# Substitutions in a minibinder against SinR

The target is the HTH-type transcriptional regulator SinR from Lachnospiraceae; the sequence shown may be one domain of it.

Target sequence: MNYKQIGNKIREFRMEKNLTQEEFAEQIGISVSYVGQIERGQRKASIKTLESIGSRLKVPLPVLICELKEAEHISCIWNEKAEKLSLEDKKTMLIVFELILDMLNANRKEERF

Starting minibinder: SIFMMYMDLRERAKDSPYAPELAYILNLLDAALESDDQREIRRNIRQAARELKAILEETDPAKAEILRRVLAN

The predicted pose of the binder on its target:
Amino acid sequence: MNYKQIGNKIREFRMEKNLTQEEFAEQIGISVSYVGQIERGQRKASIKTLESIGSRLKVPLPVLICELKEAEHISCIWNEKAEKLSLEDKKTMLIVFELILDMLNANRKEERF
Amino acid sequence: SIFMMYMDLRERAKDSPYAPELAYILNLLDAALESDDQREIRRNIRQAARELKAILEETDPAKAEILRRVLAN
């Protein structure tokens, strides 16, 4: 888990909403110092805290905690039942997710041109 | 969470020319993740792979071959 990347994303989304760290901390119910530590990657925020941050910023939790490059996005979508899946079933599911993302990303590139 | 990821992919798929097919594939994966029966899990995951392979045969045959090899095992 790359907390520096997570913190950078949080800072960017907060700034897009025109919120100061103080305003953001007040809305989430944590200290300004703690927000600063999270944004600098100096604090390992809990999943509950990251969900609260995502909810306030209207950003899906996977976007906050996964790298936003499409192939790396798949690597973060483990279900809590990972121990239950066979190795082959897990690999097959990940290949399907990766190929869907590849397909969707190709369409996005074509629209931009 | 896994649910939020599923919803994100489902929303992004709506802009695809294959939106109905992708929705069905995502529903199969959802059913597999919610099942406690290993045979049902495998069946739904492999069906999702078959459906995606059918789309890719028209759009990207090299990637369809990846799924063909996976399904042969």

The structures are models, and whether a substitution strengthens, weakens or preserves binding was likewise judged by computation, not measured.

## R12S and Q38Y

This variant replaced R12 on the binder's helix 1 and Q38 on helix 3, and is predicted to destabilize the complex. In the starting design, the first baseline, R12 lay against the target's L104 and hydrogen-bonded to N105, despite having the like-charged R108 nearby. S12 kept only a marginal contact with L104. Q38 had hydrogen-bonded to the backbone of the target's K84, whereas Y38 found no steady partner. Serine is probably too short to replace arginine's reach, though the two losses cannot be separated. The baseline stayed as it was.

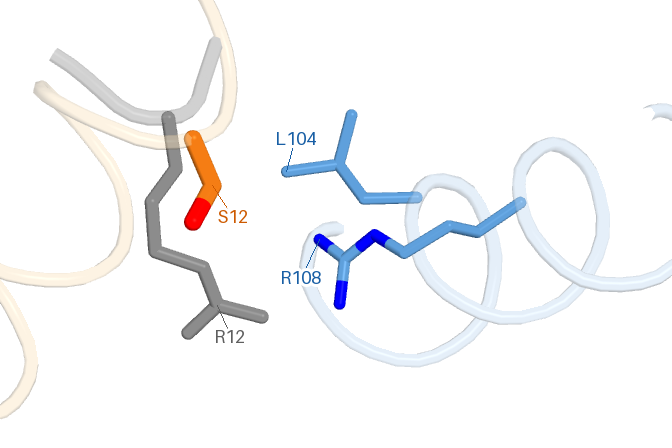
Close-up of R12S with the target's L104 and R108; the old side chain is gray, the new one orange and the target residues blue. Throughout, dashed lines are the polar contacts of just the one model drawn; some don't hold up in repeat predictions, and the text doesn't count them.

## L22W and Q38N

L22 sits on helix 2, and Q38 was revisited with a shorter amide. Together the substitutions are predicted to destabilize the complex strongly, so neither was kept. L22 had nestled against the target's I100 and M103; W22 held only M103. N38 preserved the hydrogen bond to the K84 backbone and also touched K84 and L85. The binder shifted in its pose, and I45, L52 and I55 lost contacts with D89, V96 and M103 respectively. The bulk of tryptophan may be hard to fit where leucine sat.

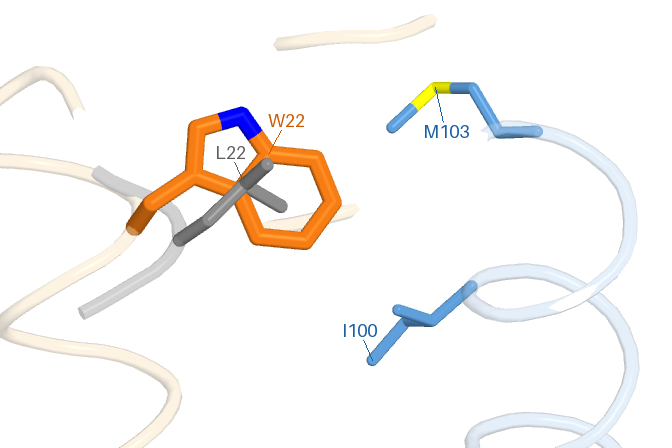
Close-up of L22W with the target's I100 and M103.

## M4W and L52W

With tryptophan placed at position 4 on helix 1 and position 52 on helix 3, the predicted effect is neutral, and the baseline was retained. M4 had made only slight contact with the target's V59 and P60, while W4 reached A71. L52 had rested on V96 and I100; W52 gave up V96 but kept I100 and added L99 and M103. Elsewhere, L9 lost L101 and L22 lost M103. The new hydrophobic contacts may simply have offset those losses.

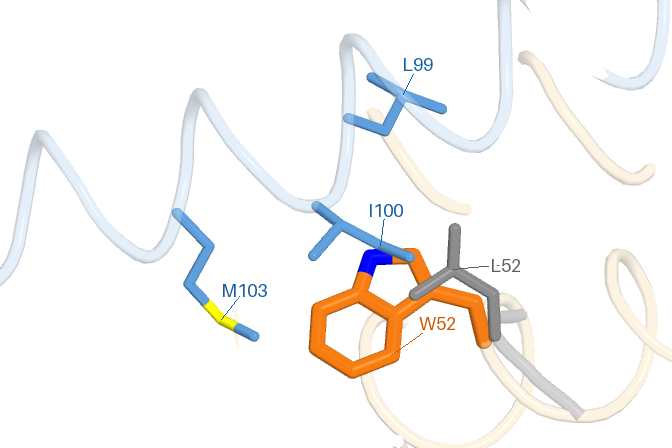
Close-up of L52W with the target's L99, I100 and M103.

## L9F and R42L

These substitutions, on helices 1 and 3, are expected to hurt binding badly, and the baseline did not change. F9 still met the target's F97 and L101, just as L9 had, so the contacts reveal no clear fault there. At position 42, the arginine had lain along the target's D89, and L42 scarcely reached it. Losing a positive charge beside an acidic residue is a plausible contributor, but the pairing leaves open how much each substitution mattered.

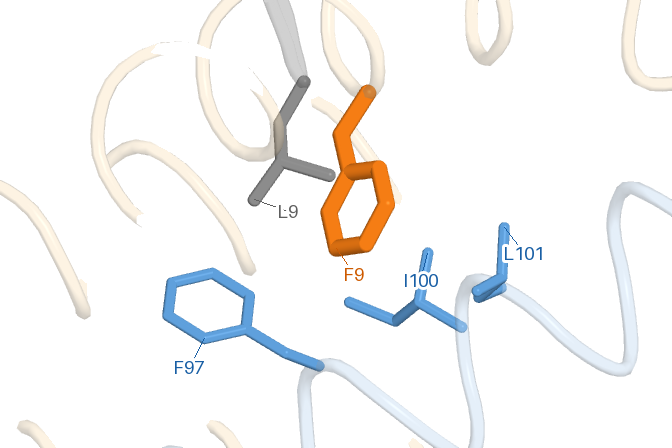
Close-up of L9F with the target's F97, I100 and L101.

## R12D, S16L and I55M

Here the predicted effect is negative, and all three substitutions were dropped. D12 exchanged R12's contacts with the target's L104 and N105 for a salt bridge to R108, but it also came near the like-charged E111. L16, in the loop after helix 1, gained fuller contact with L104 and N107, and M55 on helix 3 still touched M103. Farther away, K63 lost its salt bridge to D102. The repulsion from E111 may have offset some of the benefit of pairing with R108.

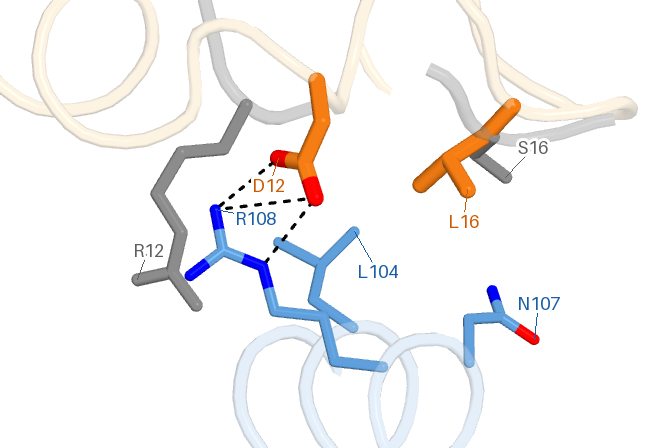
Close-up of R12D and S16L with the target's L104, N107 and R108.

## D8Y and I55V

This pair is predicted to leave binding about the same, so the baseline carried on unaltered. D8, on helix 1, had no steady contact with the target; Y8 settled against P60. V55, although smaller than isoleucine, still met M103 from helix 3. The binder's I2 also picked up M93. One added contact at position 8 evidently brought no predicted gain, while the similar, greasy character of valine and isoleucine may explain why position 55 tolerated the swap.

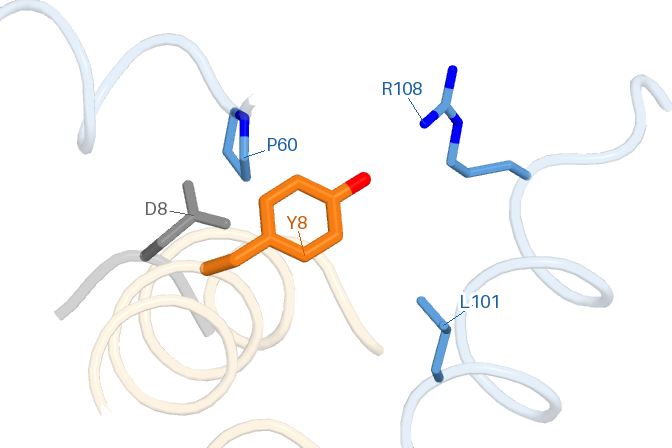
Close-up of D8Y with the target's P60, L101 and R108.

## S16N, L26Y and I45L

The trio is predicted to destabilize the complex, and the baseline was left in place. N16 remained a marginal contact near the target's L104 and N107. Y26, on helix 2, gained a firmer hold on I100. On helix 3, I45 had touched L85, D89 and T92; L45 retained D89, reached M93 and lost the other two. Contacts were both won and lost, and they do not show which substitution was responsible.

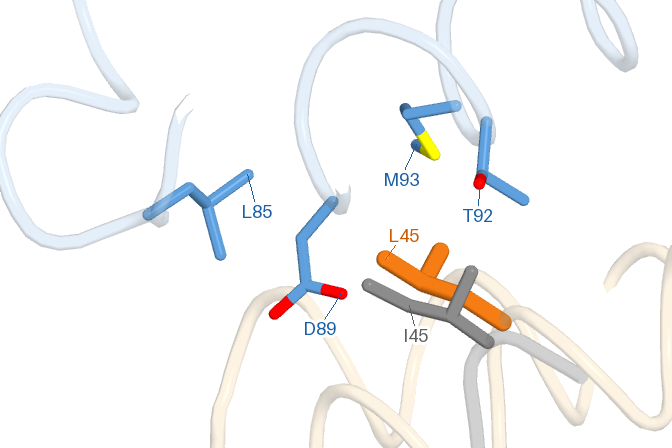
Close-up of I45L with the target's L85, D89, T92 and M93.

## D30A and K63N

Replacing these two charged residues is predicted to stabilize the complex, and both substitutions were carried into a new baseline. D30, on helix 2, had no steady target contact, whereas A30 rested against the target's W78. On helix 4, N63 kept K63's contact with L99 but gave up its salt bridge to D102. The binder's S1 and Y6 also gained contacts, with S75 and W78. A small nonpolar side chain probably suits the neighborhood of W78 better than a charged one.

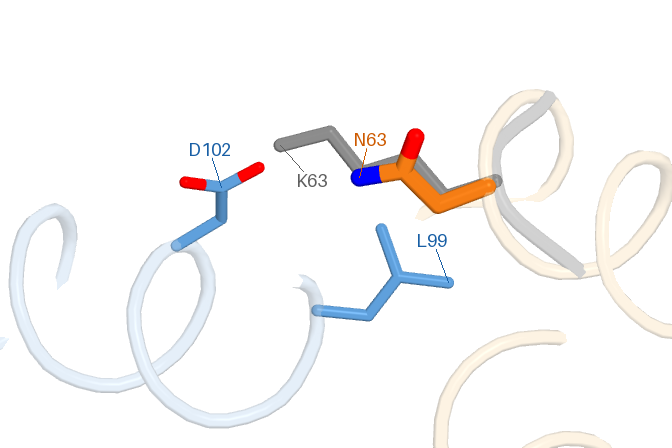
Close-up of K63N with the target's L99 and D102.

## I2T and L52A

Tested on the new baseline, these substitutions are expected to hurt binding, and neither was adopted. I2, on helix 1, had touched the target's F97 and made a backbone hydrogen bond to N79. T2 instead hydrogen-bonded to W78 and touched W78, M93 and L94. On helix 3, L52 had covered V96, L99 and I100, but A52 reached only I100. The shortened side chain at position 52 offers less hydrophobic surface, a likely part of the cost.

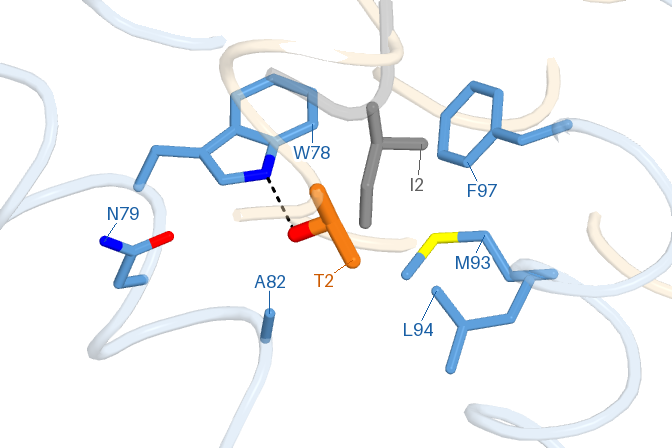
Close-up of I2T with the target's W78, N79, A82, M93, L94 and F97.

## Y6L, S16K and E34F

This combination has a negative predicted effect, and the baseline stood. L6 kept Y6's contacts with the target's W78 and F97 and added P62. K16 touched L104 but sat close to the like-charged R108. F34, at the end of helix 2, gained many neighbors, including I65, C66, I77, W78 and K81, yet the pose shifted and D36 lost its salt bridge to K81. Extra contacts did not ensure a better prediction; the charge clash at position 16 may have contributed.

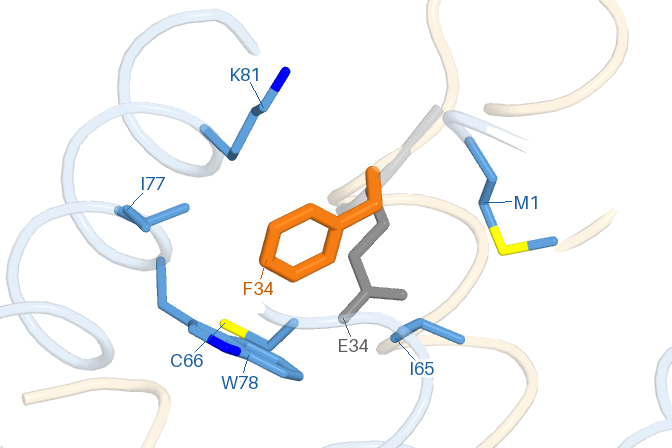
Close-up of E34F with the target's M1, I65, C66, I77, W78 and K81.

## D60N and N63K

The predicted effect is neutral, and the baseline kept D60 and N63. K63 restored the salt bridge to the target's D102 while still touching L99. Position 60, in the loop before helix 4, had no steady target contact with either residue. Since regaining the salt bridge changed little, D30A probably accounts for more of the earlier improvement than K63N does. That remains an inference, because D60N was present too.

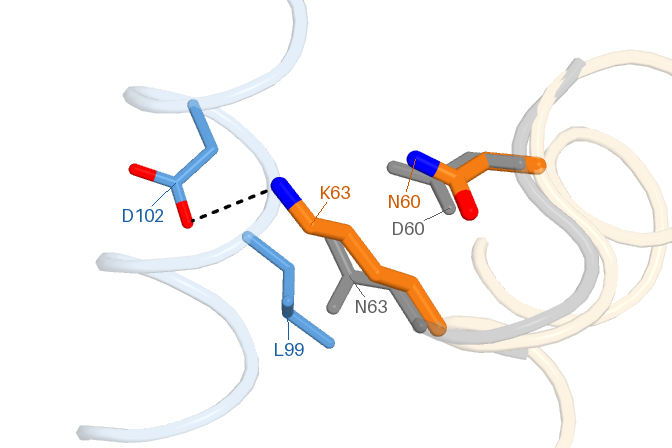
Close-up of N63K and D60N with the target's L99 and D102.

## Y6H, I41T and I45L

This variant is predicted to stabilize the complex, and its three substitutions joined D30A and K63N in the baseline. H6 kept Y6's contacts with the target's W78 and F97. On helix 3, I41 had only grazed L85 and D89, while T41 hydrogen-bonded to K81. L45 stayed against D89 and M93 but released T92. E34 also gained a hydrogen bond to W78. Threonine's polarity plausibly suits a spot beside lysine, though the gain cannot be assigned to one substitution.

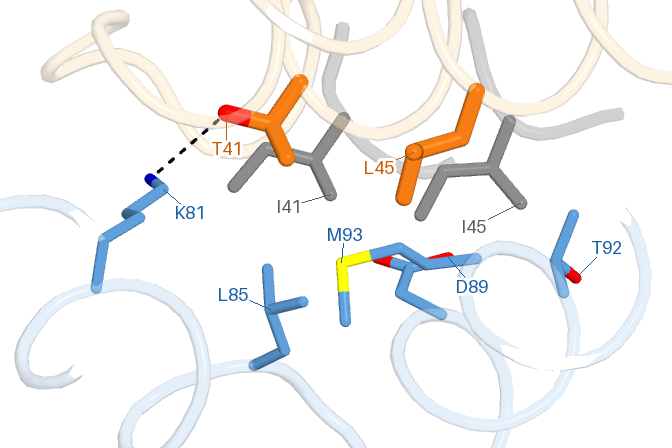
Close-up of I45L and I41T with the target's K81, L85, D89, T92 and M93.

## L9W, R12M and D36K

The three together are predicted to destabilize the complex strongly, and the baseline was not updated. W9 kept the target's F97, I100 and L101 and added I74 and L104. M12 still met L104, and now E70, but lost the hydrogen bond to N105. K36, in the loop before helix 3, had no steady contact, as D36 had none. The pose shifted, and contacts from S1, I2 and F3 were lost. Accommodating the larger tryptophan may have forced that movement.

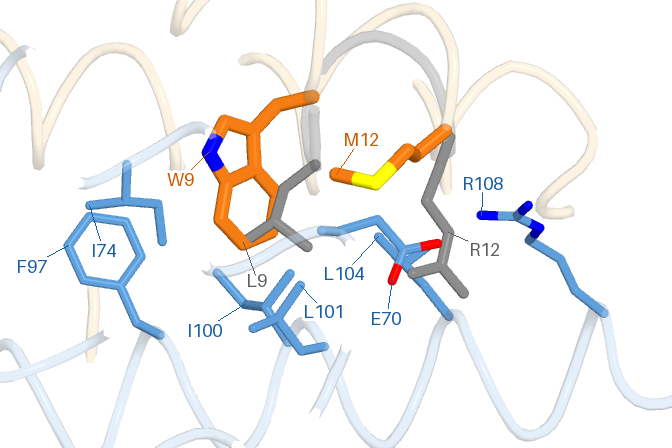
Close-up of L9W and R12M with the target's E70, I74, F97, I100, L101, L104 and R108.

## A30M, L33V and V70Y

A large loss of binding is predicted here, and the baseline remained in force. On helix 2, A30 had rested on the target's W78, but the longer M30 only brushed it. V33 kept W78 and A82, gained K81 and lost M93. On helix 4, Y70 held T92 and added hydrogen bonds, including one to the backbone of E88. Valine's shorter side chain may explain the lost M93 contact, but the contacts do not account for so large a drop.

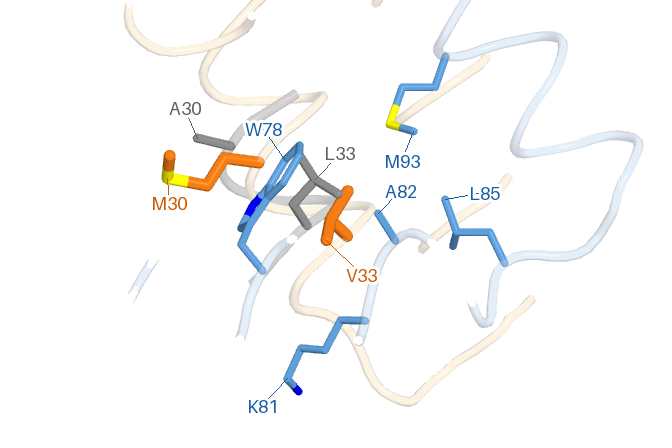
Close-up of L33V and A30M with the target's W78, K81, A82, L85 and M93.

## L33Q, L45E and I66Y

These substitutions are also predicted to destabilize the complex strongly, and the baseline was kept. L33 had touched the target's W78, A82 and M93, L45 had lain against D89 and M93, and I66 had made slight contact with I95 and L99. No reliable placement was predicted for the variant, so its new contacts cannot be read. Putting polar or charged groups where two leucines met a largely hydrophobic surface is a plausible cause.

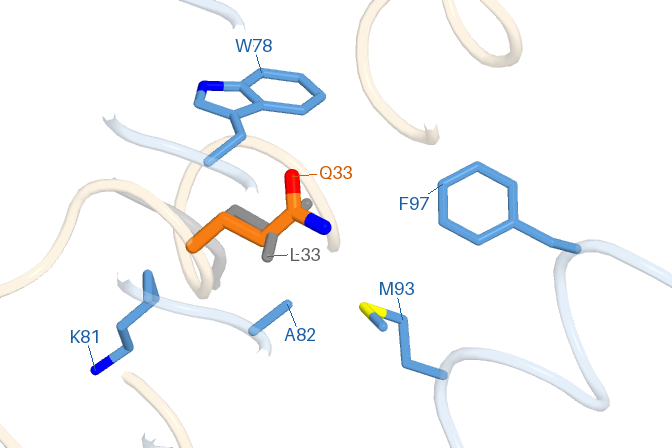
Close-up of L33Q with the target's W78, K81, A82, M93 and F97.

## Y18F, L29Y and A48M

This variant is expected to hurt binding severely, and none of its substitutions was retained. Y18, in the loop between helices 1 and 2, had touched the target's M103; F18 lost that contact. On helix 2, L29 had covered V96 and F97, while Y29 turned to W78 and M93. M48, on helix 3, firmed up a slight contact with V96. Contacts from I2 and H6 to F97 disappeared. Tyrosine's size and polarity may suit leucine's old site poorly.

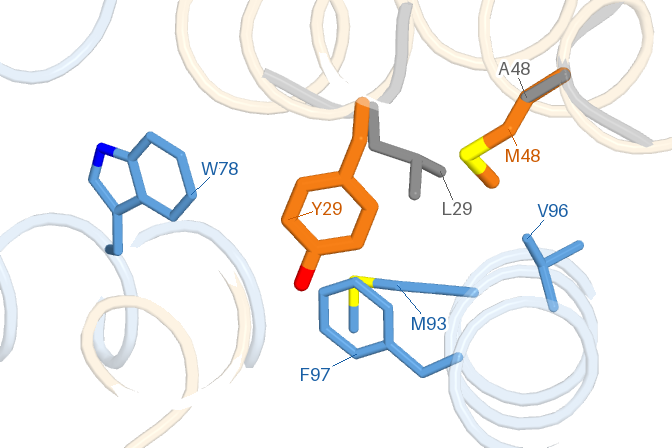
Close-up of L29Y and A48M with the target's W78, M93, V96 and F97.

## The best design

The overall best is the variant that introduced Y6H, I41T and I45L on top of D30A and K63N. It is predicted to bind far better than the starting design.

Final minibinder: SIFMMHMDLRERAKDSPYAPELAYILNLLAAALESDDQRETRRNLRQAARELKAILEETDPANAEILRRVLAN

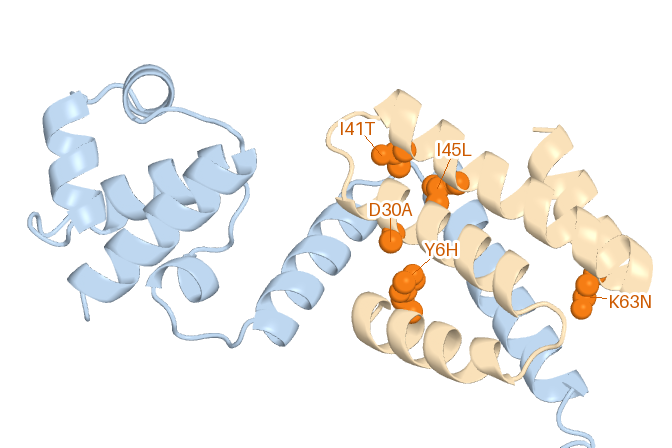
The whole final complex, with the target in pale blue, the binder in pale orange and the side chains that differ from the start as orange spheres.

## What this target wants from a binder

The predictions favor a hydrophobic core on the binder, facing the target's W78, M93, V96, F97, L99, I100 and M103. Leucines at 9, 22, 29, 33 and 52 carry much of it. Aromatic replacements at 9, 22 and 29 all appeared in strongly unfavorable variants, as did valine or glutamine at 33. Position 52 seems to need bulk: tryptophan was neutral in its pair, while alanine came with a loss. Position 55 accepted valine.

Near W78, the predictions favor a small alanine at 30 over aspartate, and methionine there came with a large loss. Position 6 can be tyrosine or histidine. Leucine at 45 belongs to the best design, although it also appeared in a losing combination; glutamate there is best avoided.

At the polar edges, R12 is worth keeping for L104 and N105, since serine, aspartate and methionine all came in losing variants. R42 suits the acidic E88 and D89, and T41 can hydrogen-bond to K81. Position 63 seems flexible, as asparagine and lysine fared about equally. Most substitutions were tested in combination, so these remain preferences to test singly, and a longer list of contacts should not be mistaken for a better predicted binder.